Designing an antibody Fv against SdpR

An arginine on a strand of the target is the landmark of this site, and in the starting model both antibody chains gather around it. The target is the transcriptional repressor SdpR from Pirellulaceae, or possibly one domain of it. All structures and outcomes here come from computer prediction, not measurement, and real binding may differ.

Target sequence: MPPTSKSNDIFSAIAEPNRRGLVSLLARLGPMTVGAIVESTELSQPSVSKHLSVLFEVGVVSVDRQGKHRIYKLEAAKLKAVYDWSKSFESLWDHQLARIKTKAESRAFEARKNN

Starting design: VH: EVKLHQSGAELVNPGASVKISCKAPGYDLTKQYTEWVKQRPGHGLEWIGEIKPKTGSTNYNEKFKDKATFTADTSSNTAYMQLSSLTSDDSAVYYCAKKRFSYWGQGTTVTVSS VL: DIELTQSPSSMYASLGERVTITCKASQDIDDDLNWFQQKPGKSPKTLIYHASMLKDGVPSRFSGSGSGQDYSLIISSLEFEDMGIYYCLQDDSLPDTFGGGTKLELK

Folding the sequences together gives this model.
Amino acid sequence: MPPTSKSNDIFSAIAEPNRRGLVSLLARLGPMTVGAIVESTELSQPSVSKHLSVLFEVGVVSVDRQGKHRIYKLEAAKLKAVYDWSKSFESLWDHQLARIKTKAESRAFEARKNN
Amino acid sequence: EVKLHQSGAELVNPGASVKISCKAPGYDLTKQYTEWVKQRPGHGLEWIGEIKPKTGSTNYNEKFKDKATFTADTSSNTAYMQLSSLTSDDSAVYYCAKKRFSYWGQGTTVTVSS
Amino acid sequence: DIELTQSPSSMYASLGERVTITCKASQDIDDDLNWFQQKPGKSPKTLIYHASMLKDGVPSRFSGSGSGQDYSLIISSLEFEDMGIYYCLQDDSLPDTFGGGTKLELK
Repeated sequence: MPPTSKSNDIFSAIAEPNRRGLVSLLARLGPMTVGAIVESTELSQPSVSKHLSVLFEVGVVSVDRQGKHRIYKLEAAKLKAVYDWSKSFESLWDHQLARIKTKAESRAFEARKNN
Repeated sequence: EVKLHQSGAELVNPGASVKISCKAPGYDLTKQYTEWVKQRPGHGLEWIGEIKPKTGSTNYNEKFKDKATFTADTSSNTAYMQLSSLTSDDSAVYYCAKKRFSYWGQGTTVTVSS
Repeated sequence: DIELTQSPSSMYASLGERVTITCKASQDIDDDLNWFQQKPGKSPKTLIYHASMLKDGVPSRFSGSGSGQDYSLIISSLEFEDMGIYYCLQDDSLPDTFGGGTKLELK
């Protein structure tokens, strides 16, 4: 797992709702220019540009430069740290489910592995 | 901070070529452009161009398109810049940088003998 | 190519003084303006990205401002370690271009 930077870590970068919205947009529509993002949101171009710079700094988006255009792409693998952190609390969400369901599903998964 | 490591200083004859390397030990930066920058003594900074190692995609400053050639080896996490047909005007410190200049190499001094 | 004009080209300043360095672009660069500090014999070091965003680990006495074509780097209270050459760079449009630099010297 790559180390996170101190003040510009991935959790800080996605804490702002508009930035999470941009991440979701890029996940749904694929790579986009700043102009295309502006047209697909209610955000101004300065706001989109600033949010993309924050996401780029932490590596959640990458950029391809083609002539005068910057094309932003989601680096979804960088979001795995958020998933792993969240998932570490899974056993606390439904204690009855964790004990009984895990036992039953482990037997099913082990049976499938023997294929 | 990420530290980029460049190959060592070069003293070369006019007309020769040199190849400068730029490596990011401990970090996979192959999806990030490697930027190349020239600084002559007493002069400012000039952008030479960039390569994205993962794809091989390049963008050259037109001023340097006949001087510099970028390559990369993703298996060794290393980007290269070759400078050809060297003249005294090519004597400079050459830097690599990555992630839109967030990380810089230590510089490689190229001296073309007179 | 986008031309960046830095002013002044050099200056002397006293410890504790507020220092302002300007960078004017030949066209709107949508806040894609970066500031670097270079000390003698060292690589450039990023101070500010995207016009006003302070790079992690850079002292808070540094700040950036501006929009469109007109940008500034501000040192609120000059310290001895701030001597060196300051550059702006635009990365809005290819080719990337640097300003000519501003040499900052102690009075």

Numbering is sequential along each chain, not by an antibody scheme. Binder residues are marked VH or VL, and unmarked residues belong to the target. The landmark arginine is R65. Around it lie V63, D64, R70 and Y72 on strands, K68 and E75 in loops, and a helix carrying S49, K50, S53, F56 and E57. Each trial starts from the best design so far and is compared with it.

Trial 1 is VL D30L, in CDR-L1, where the aspartate hydrogen-bonds to S49. The design ranks far worse and the replacement is dropped. The model can no longer place the antibody with confidence, so there are no new contacts to examine. Leucine cannot accept a hydrogen bond from serine, and this spot may need a polar side chain.

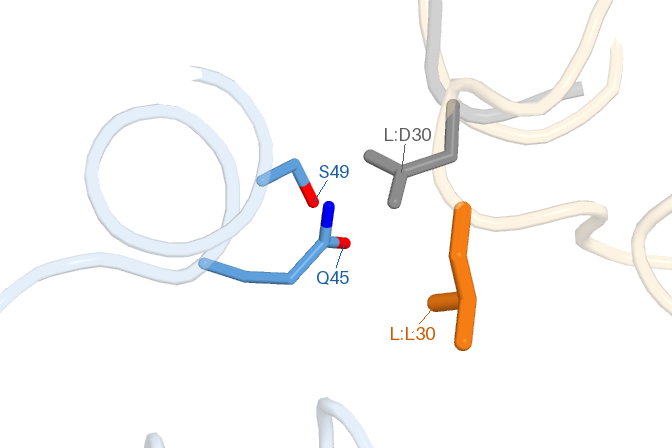
VL D30L beside Q45 and S49, with the old side chain gray, the new one orange and target residues blue. Each close-up shows one of several predicted models, with close polar atoms joined by dashes; only those that persist from model to model count as bonds in the text.

Trial 2 combines VH K99Q/VL D56E. The lysine, in CDR-H3, lies against F56 and E57 and hydrogen-bonds to the E57 backbone. The aspartate, in CDR-L2, rests on K6 and S7 and hydrogen-bonds to S7. The pair is predicted to be helpful, and both are kept.

VH Q99 hydrogen-bonds to the backbone of both F56 and E57, while VL E56 only grazes S7. VH S102 gains a hydrogen bond to E57 and VL Y49 settles against S53, although VH R100 comes near the like-charged R65. A neutral amide plausibly suits the backbone at the end of the helix, but neither replacement can be credited alone.

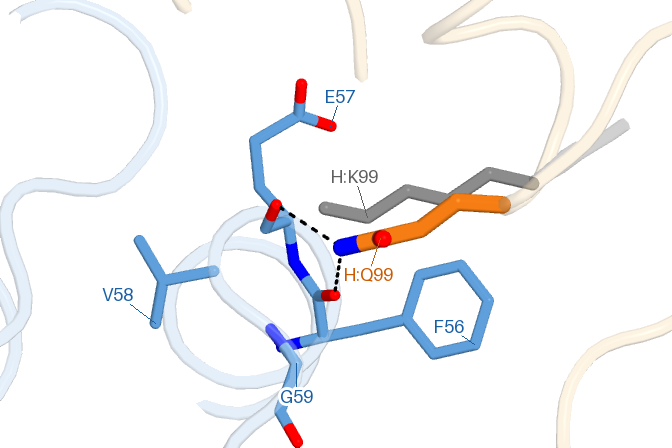
VH K99Q with F56, E57, V58 and G59.

Trial 3 tests VH Y33H in CDR-H1. The tyrosine leans on R65 and hydrogen-bonds to its backbone. The calculation disfavors the change, so tyrosine stays. Histidine makes only glancing contact with V63 and D64, and is probably too short to reach R65 in the same way.

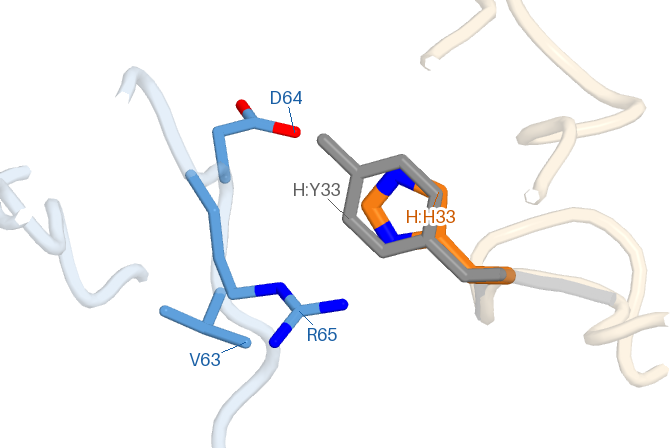
VH Y33H with V63, D64 and R65.

Trial 4 is VL Y49N/K55V. The framework tyrosine lies against S53 and E57, and the CDR-L2 lysine touches E57 and forms a salt bridge with it. This variant is inferior by the score and is set aside. VL N49 hydrogen-bonds to E57, but VL V55 has no lasting contact. Gains elsewhere, including a hydrogen bond from VH R100 to Y72, apparently do not compensate. The cost could come from losing the ring, the charge pair or both.

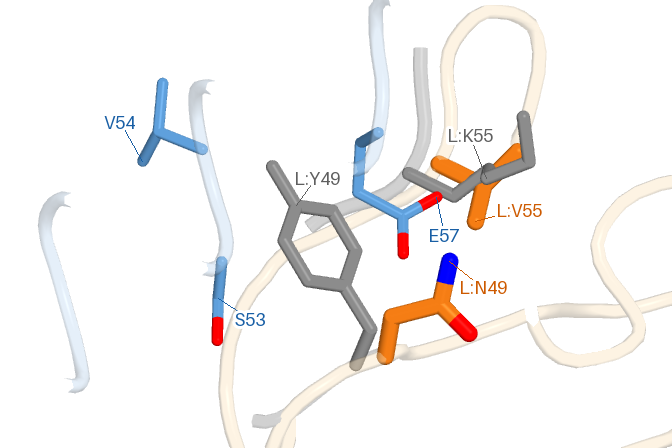
VL Y49N/K55V with S53, V54 and E57.

Trial 5, VH E50R, reverses the charge of a CDR-H2 glutamate that forms a salt bridge with R65. It is predicted to be very harmful and is discarded. No reliable binding pose emerges. The likely reason is that a longer, positive side chain now faces R65, turning attraction into repulsion.

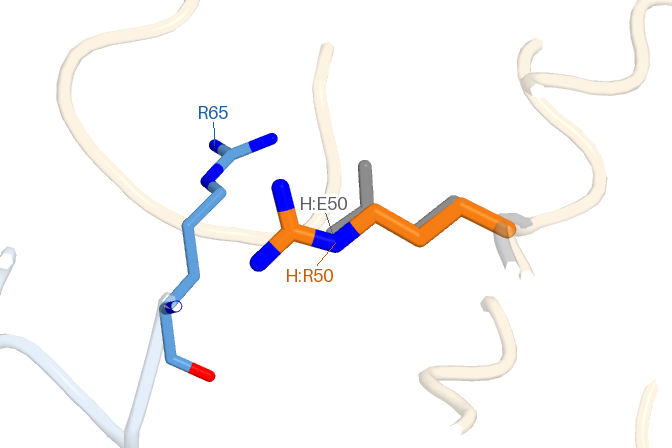
VH E50R near R65, with the variant overlaid on the earlier design's pose.

Trial 6 makes VL D91Y in CDR-L3. The aspartate forms a salt bridge with R70, and its backbone hydrogen-bonds to R65 and R70. The design ranks better and becomes the best design so far.

The tyrosine retains only the backbone hydrogen bond to R65, so its own contacts do not explain the gain. The benefit may be indirect, since VH R100 now hydrogen-bonds to Y72 and is no longer close to the positive charge of R65. The salt bridge at this position appears to be dispensable.

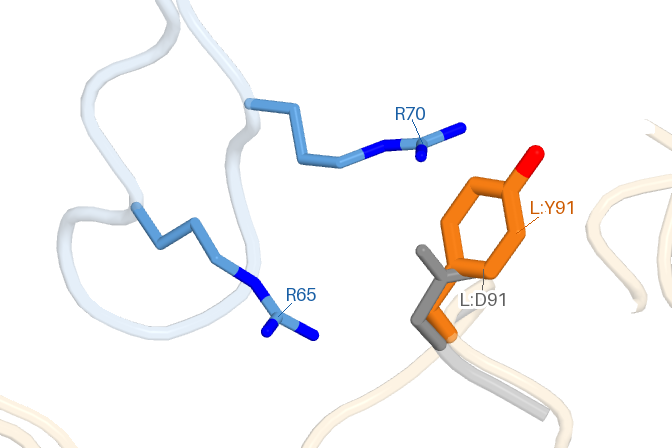
VL D91Y with R65 and R70.

Trial 7 is VH S102F, at the CDR-H3 serine that hydrogen-bonds to E57. The calculation strongly disfavors it, and serine is retained. Phenylalanine presses against E57 but offers it no polar partner. The salt bridge from VL K55 to E57 also disappears, as does the bond from VH R100 to Y72, suggesting that the bulky ring disturbs its neighbors.

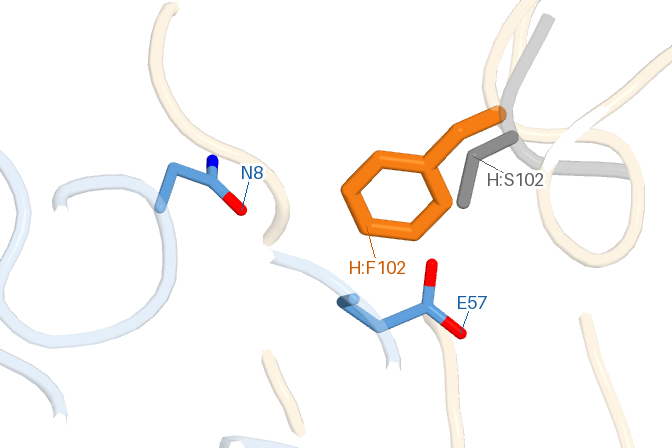
VH S102F with N8 and E57.

Trial 8, VH K52G, removes a CDR-H2 side chain that forms a salt bridge with D64 and hydrogen-bonds to the V63 backbone. The result ranks worse and is not carried forward. Glycine makes no consistent contact, and VH N59 loses its hydrogen bond to the R65 backbone. VH Y33 picks up a hydrogen bond to D64, but this seems a poor substitute for the lysine's charge and reach.

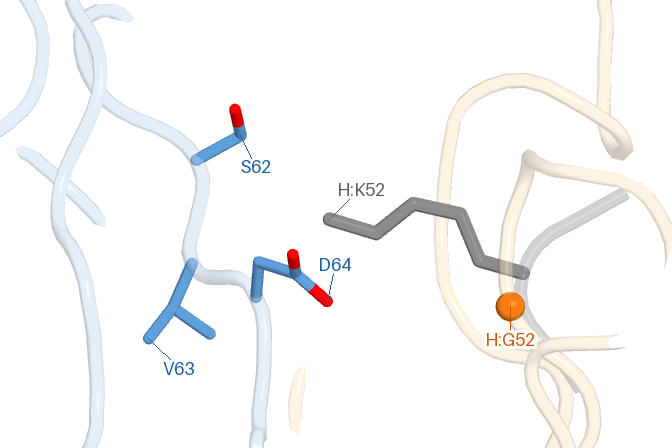
VH K52G with S62, V63 and D64.

Trial 9 introduces VL H50W in CDR-L2, where histidine sits against S49, K50 and S53. The variant is far inferior by the score, and histidine stays. The model finds no convincing placement for the antibody. Tryptophan may be too large to fit against the helix, though without a dependable pose that is a guess.

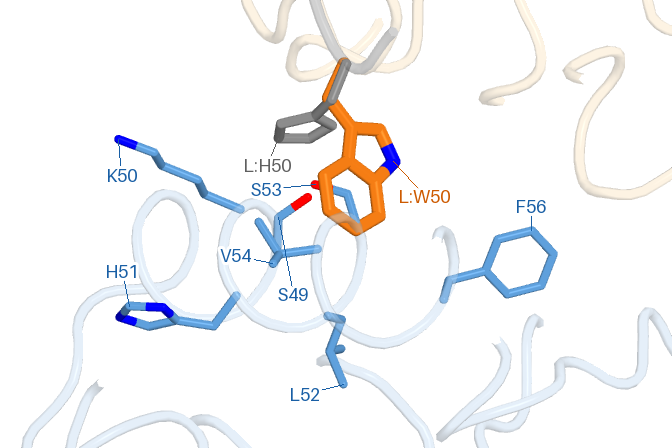
VL H50W overlaid on the earlier design's pose, with the helix from S49 to V54 and F56.

Trial 10 is VH Y27P, at a CDR-H1 tyrosine that only brushes K6. The replacement is predicted to be harmful and is dropped. Proline has no regular contact with the target, and both the VH K31 salt bridge to E75 and the VH R100 bond to Y72 are lost. Since the tyrosine touched so little, its role is probably to support the loop, whose backbone proline would also constrain.

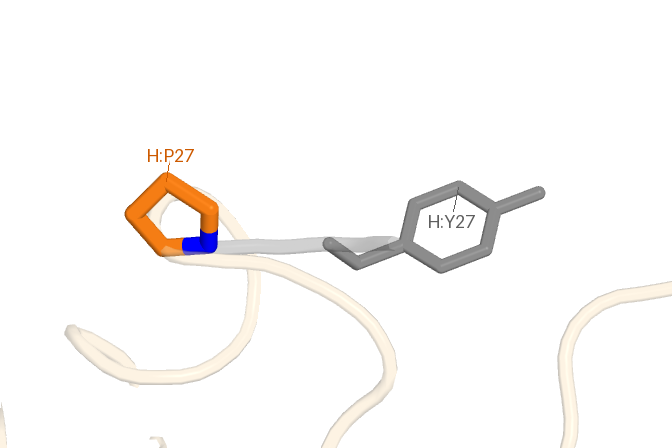
VH Y27P, with the old binder overlaid on the new pose and no target residue near enough to draw.

Trial 11 pairs VH K31R/K52E. The first lysine, in CDR-H1, lies against E75 in a salt bridge, and the second holds D64 and the V63 backbone. Together the replacements rank far worse, and neither is kept. The predicted pose becomes unreliable. Arginine preserves the positive charge, whereas glutamate would put one acid next to another at D64. That makes VH K52E the likelier cause, but the trial does not separate them.

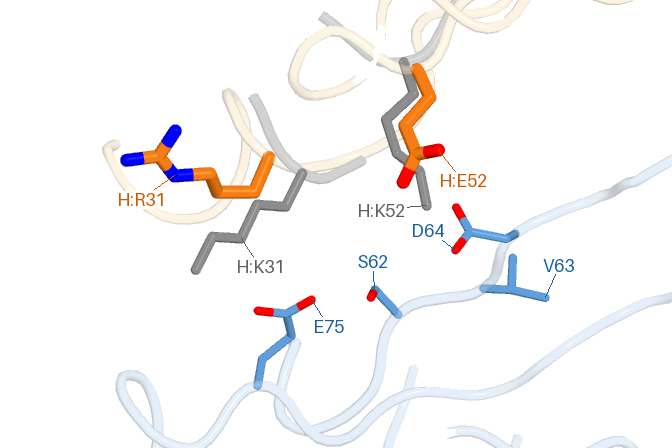
VH K31R/K52E overlaid on the earlier design's pose, with S62, V63, D64 and E75.

Trial 12 tests VH Q99L. The glutamine rests on F56 and hydrogen-bonds to the backbone of F56 and E57. Leucine is strongly disfavored by the calculation, so glutamine remains. The model gives no trustworthy arrangement of the complex. Although F56 offers a hydrophobic surface, both lysine and glutamine can donate hydrogen bonds to the backbone here and leucine's side chain cannot, which may be the deciding difference.

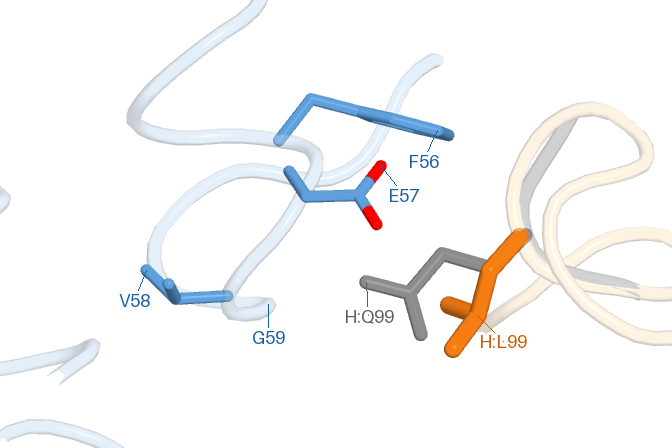
VH Q99L overlaid on the earlier design's pose, with F56, E57, V58 and G59.

Trial 13 combines VH K52V/VL Y91N. The lysine pairs with D64 and the V63 backbone, and the tyrosine's backbone hydrogen-bonds to R65. The combination is inferior by the score and is left behind.

Valine makes no stable contact, and VH Y33 again bonds to D64. The asparagine's backbone bonds to both R65 and R70, while VH R100 moves away from R70 and loses its bond to Y72. Removing the lysine was already unfavorable in trial 8 and could account for this result, so the asparagine's own effect is uncertain.

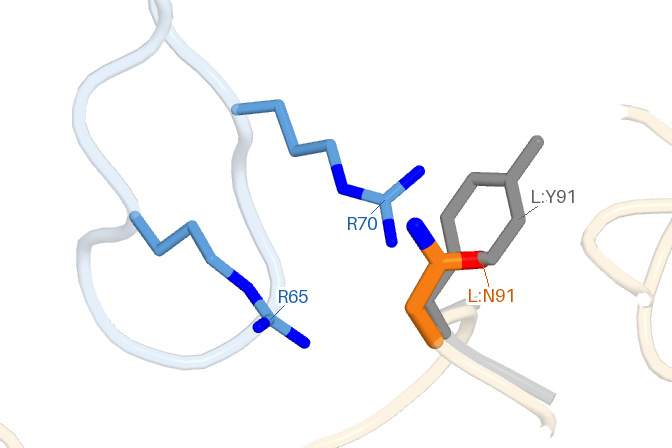
VL Y91N with R65 and R70.

Trial 14, VL H50L, returns to the histidine that lies against S49, K50 and S53. The change is predicted to be very harmful and is discarded. Leucine touches only K50, and the VL K55 salt bridge to E57 is lost. A new backbone bond from VL Y91 to R70 does not rescue it. With tryptophan also faring badly, this polar stretch of helix seems to prefer a compact, polar ring to a more hydrophobic side chain.

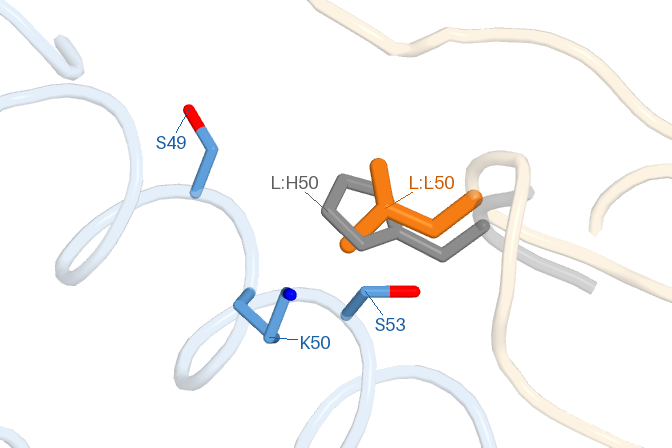
VL H50L with S49, K50 and S53.

Trial 15 is VL S93D, at a CDR-L3 serine that scarcely touches R65. The calculation favors it, and it is kept. The aspartate makes only light contact with R65 and K68 and forms no salt bridge. Longer-range attraction to these positive residues is a plausible explanation, but the contacts do not establish it.

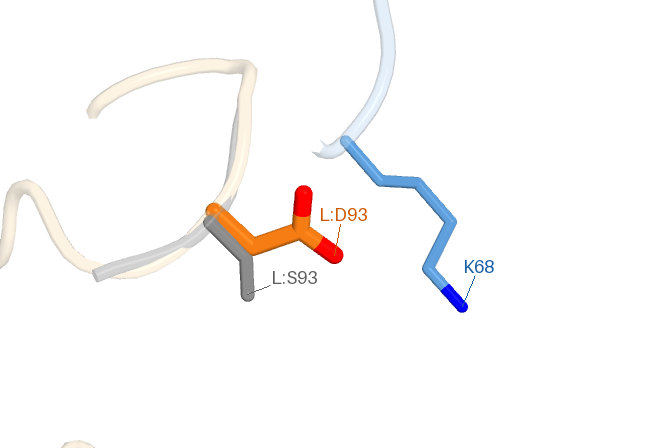
VL S93D with K68.

The best design overall carries VH K99Q and VL D56E/D91Y/S93D. It ranks far better than the starting design, and its predicted interface is moderately confident.

Final design: VH: EVKLHQSGAELVNPGASVKISCKAPGYDLTKQYTEWVKQRPGHGLEWIGEIKPKTGSTNYNEKFKDKATFTADTSSNTAYMQLSSLTSDDSAVYYCAKQRFSYWGQGTTVTVSS VL: DIELTQSPSSMYASLGERVTITCKASQDIDDDLNWFQQKPGKSPKTLIYHASMLKEGVPSRFSGSGSGQDYSLIISSLEFEDMGIYYCLQYDDLPDTFGGGTKLELK

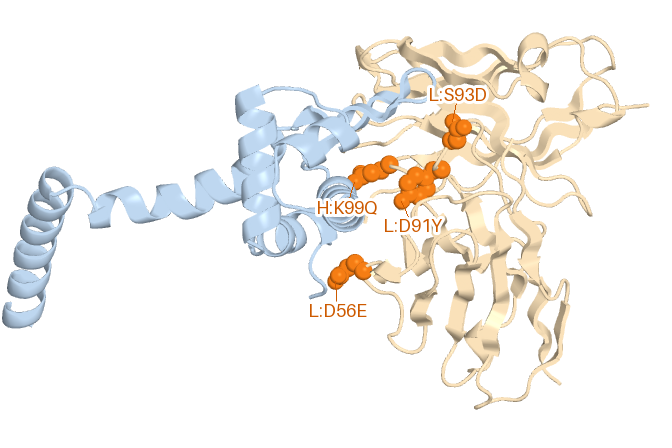
The final complex, with the target pale blue, the binder pale orange and side chains that differ from the start shown as orange spheres.

On the strands and nearby loops, the predictions favor complementary charges backed by hydrogen bonds to the target's backbone. R65 takes salt bridges from VH E50 and VL D96, side-chain contact from VH Y33 and VL L94, and backbone bonds from VH Y33, VH N59 and VL Y91. VH K52 meets D64, VH K31 meets E75, and VL D32 meets R70. The contacts of VH N59 and VL D32, L94 and D96 were not tested by replacement. An extra acid is favored at VL 93, yet tyrosine outranks aspartate at VL 91, so not every salt bridge needs preserving.

Along the helix, the predictions favor side chains that can hydrogen-bond: glutamine at VH 99, a small serine at VH 102, histidine at VL 50, and the VL Y49/K55 pair around E57. Aspartate is also preferred to leucine at VL 30, although its S49 bond is absent from the final model. The changes to avoid are hydrophobic replacements along this helix, charge reversals facing R65 and probably D64, shorter side chains at VH 33 or VH 52, and proline at VH 27.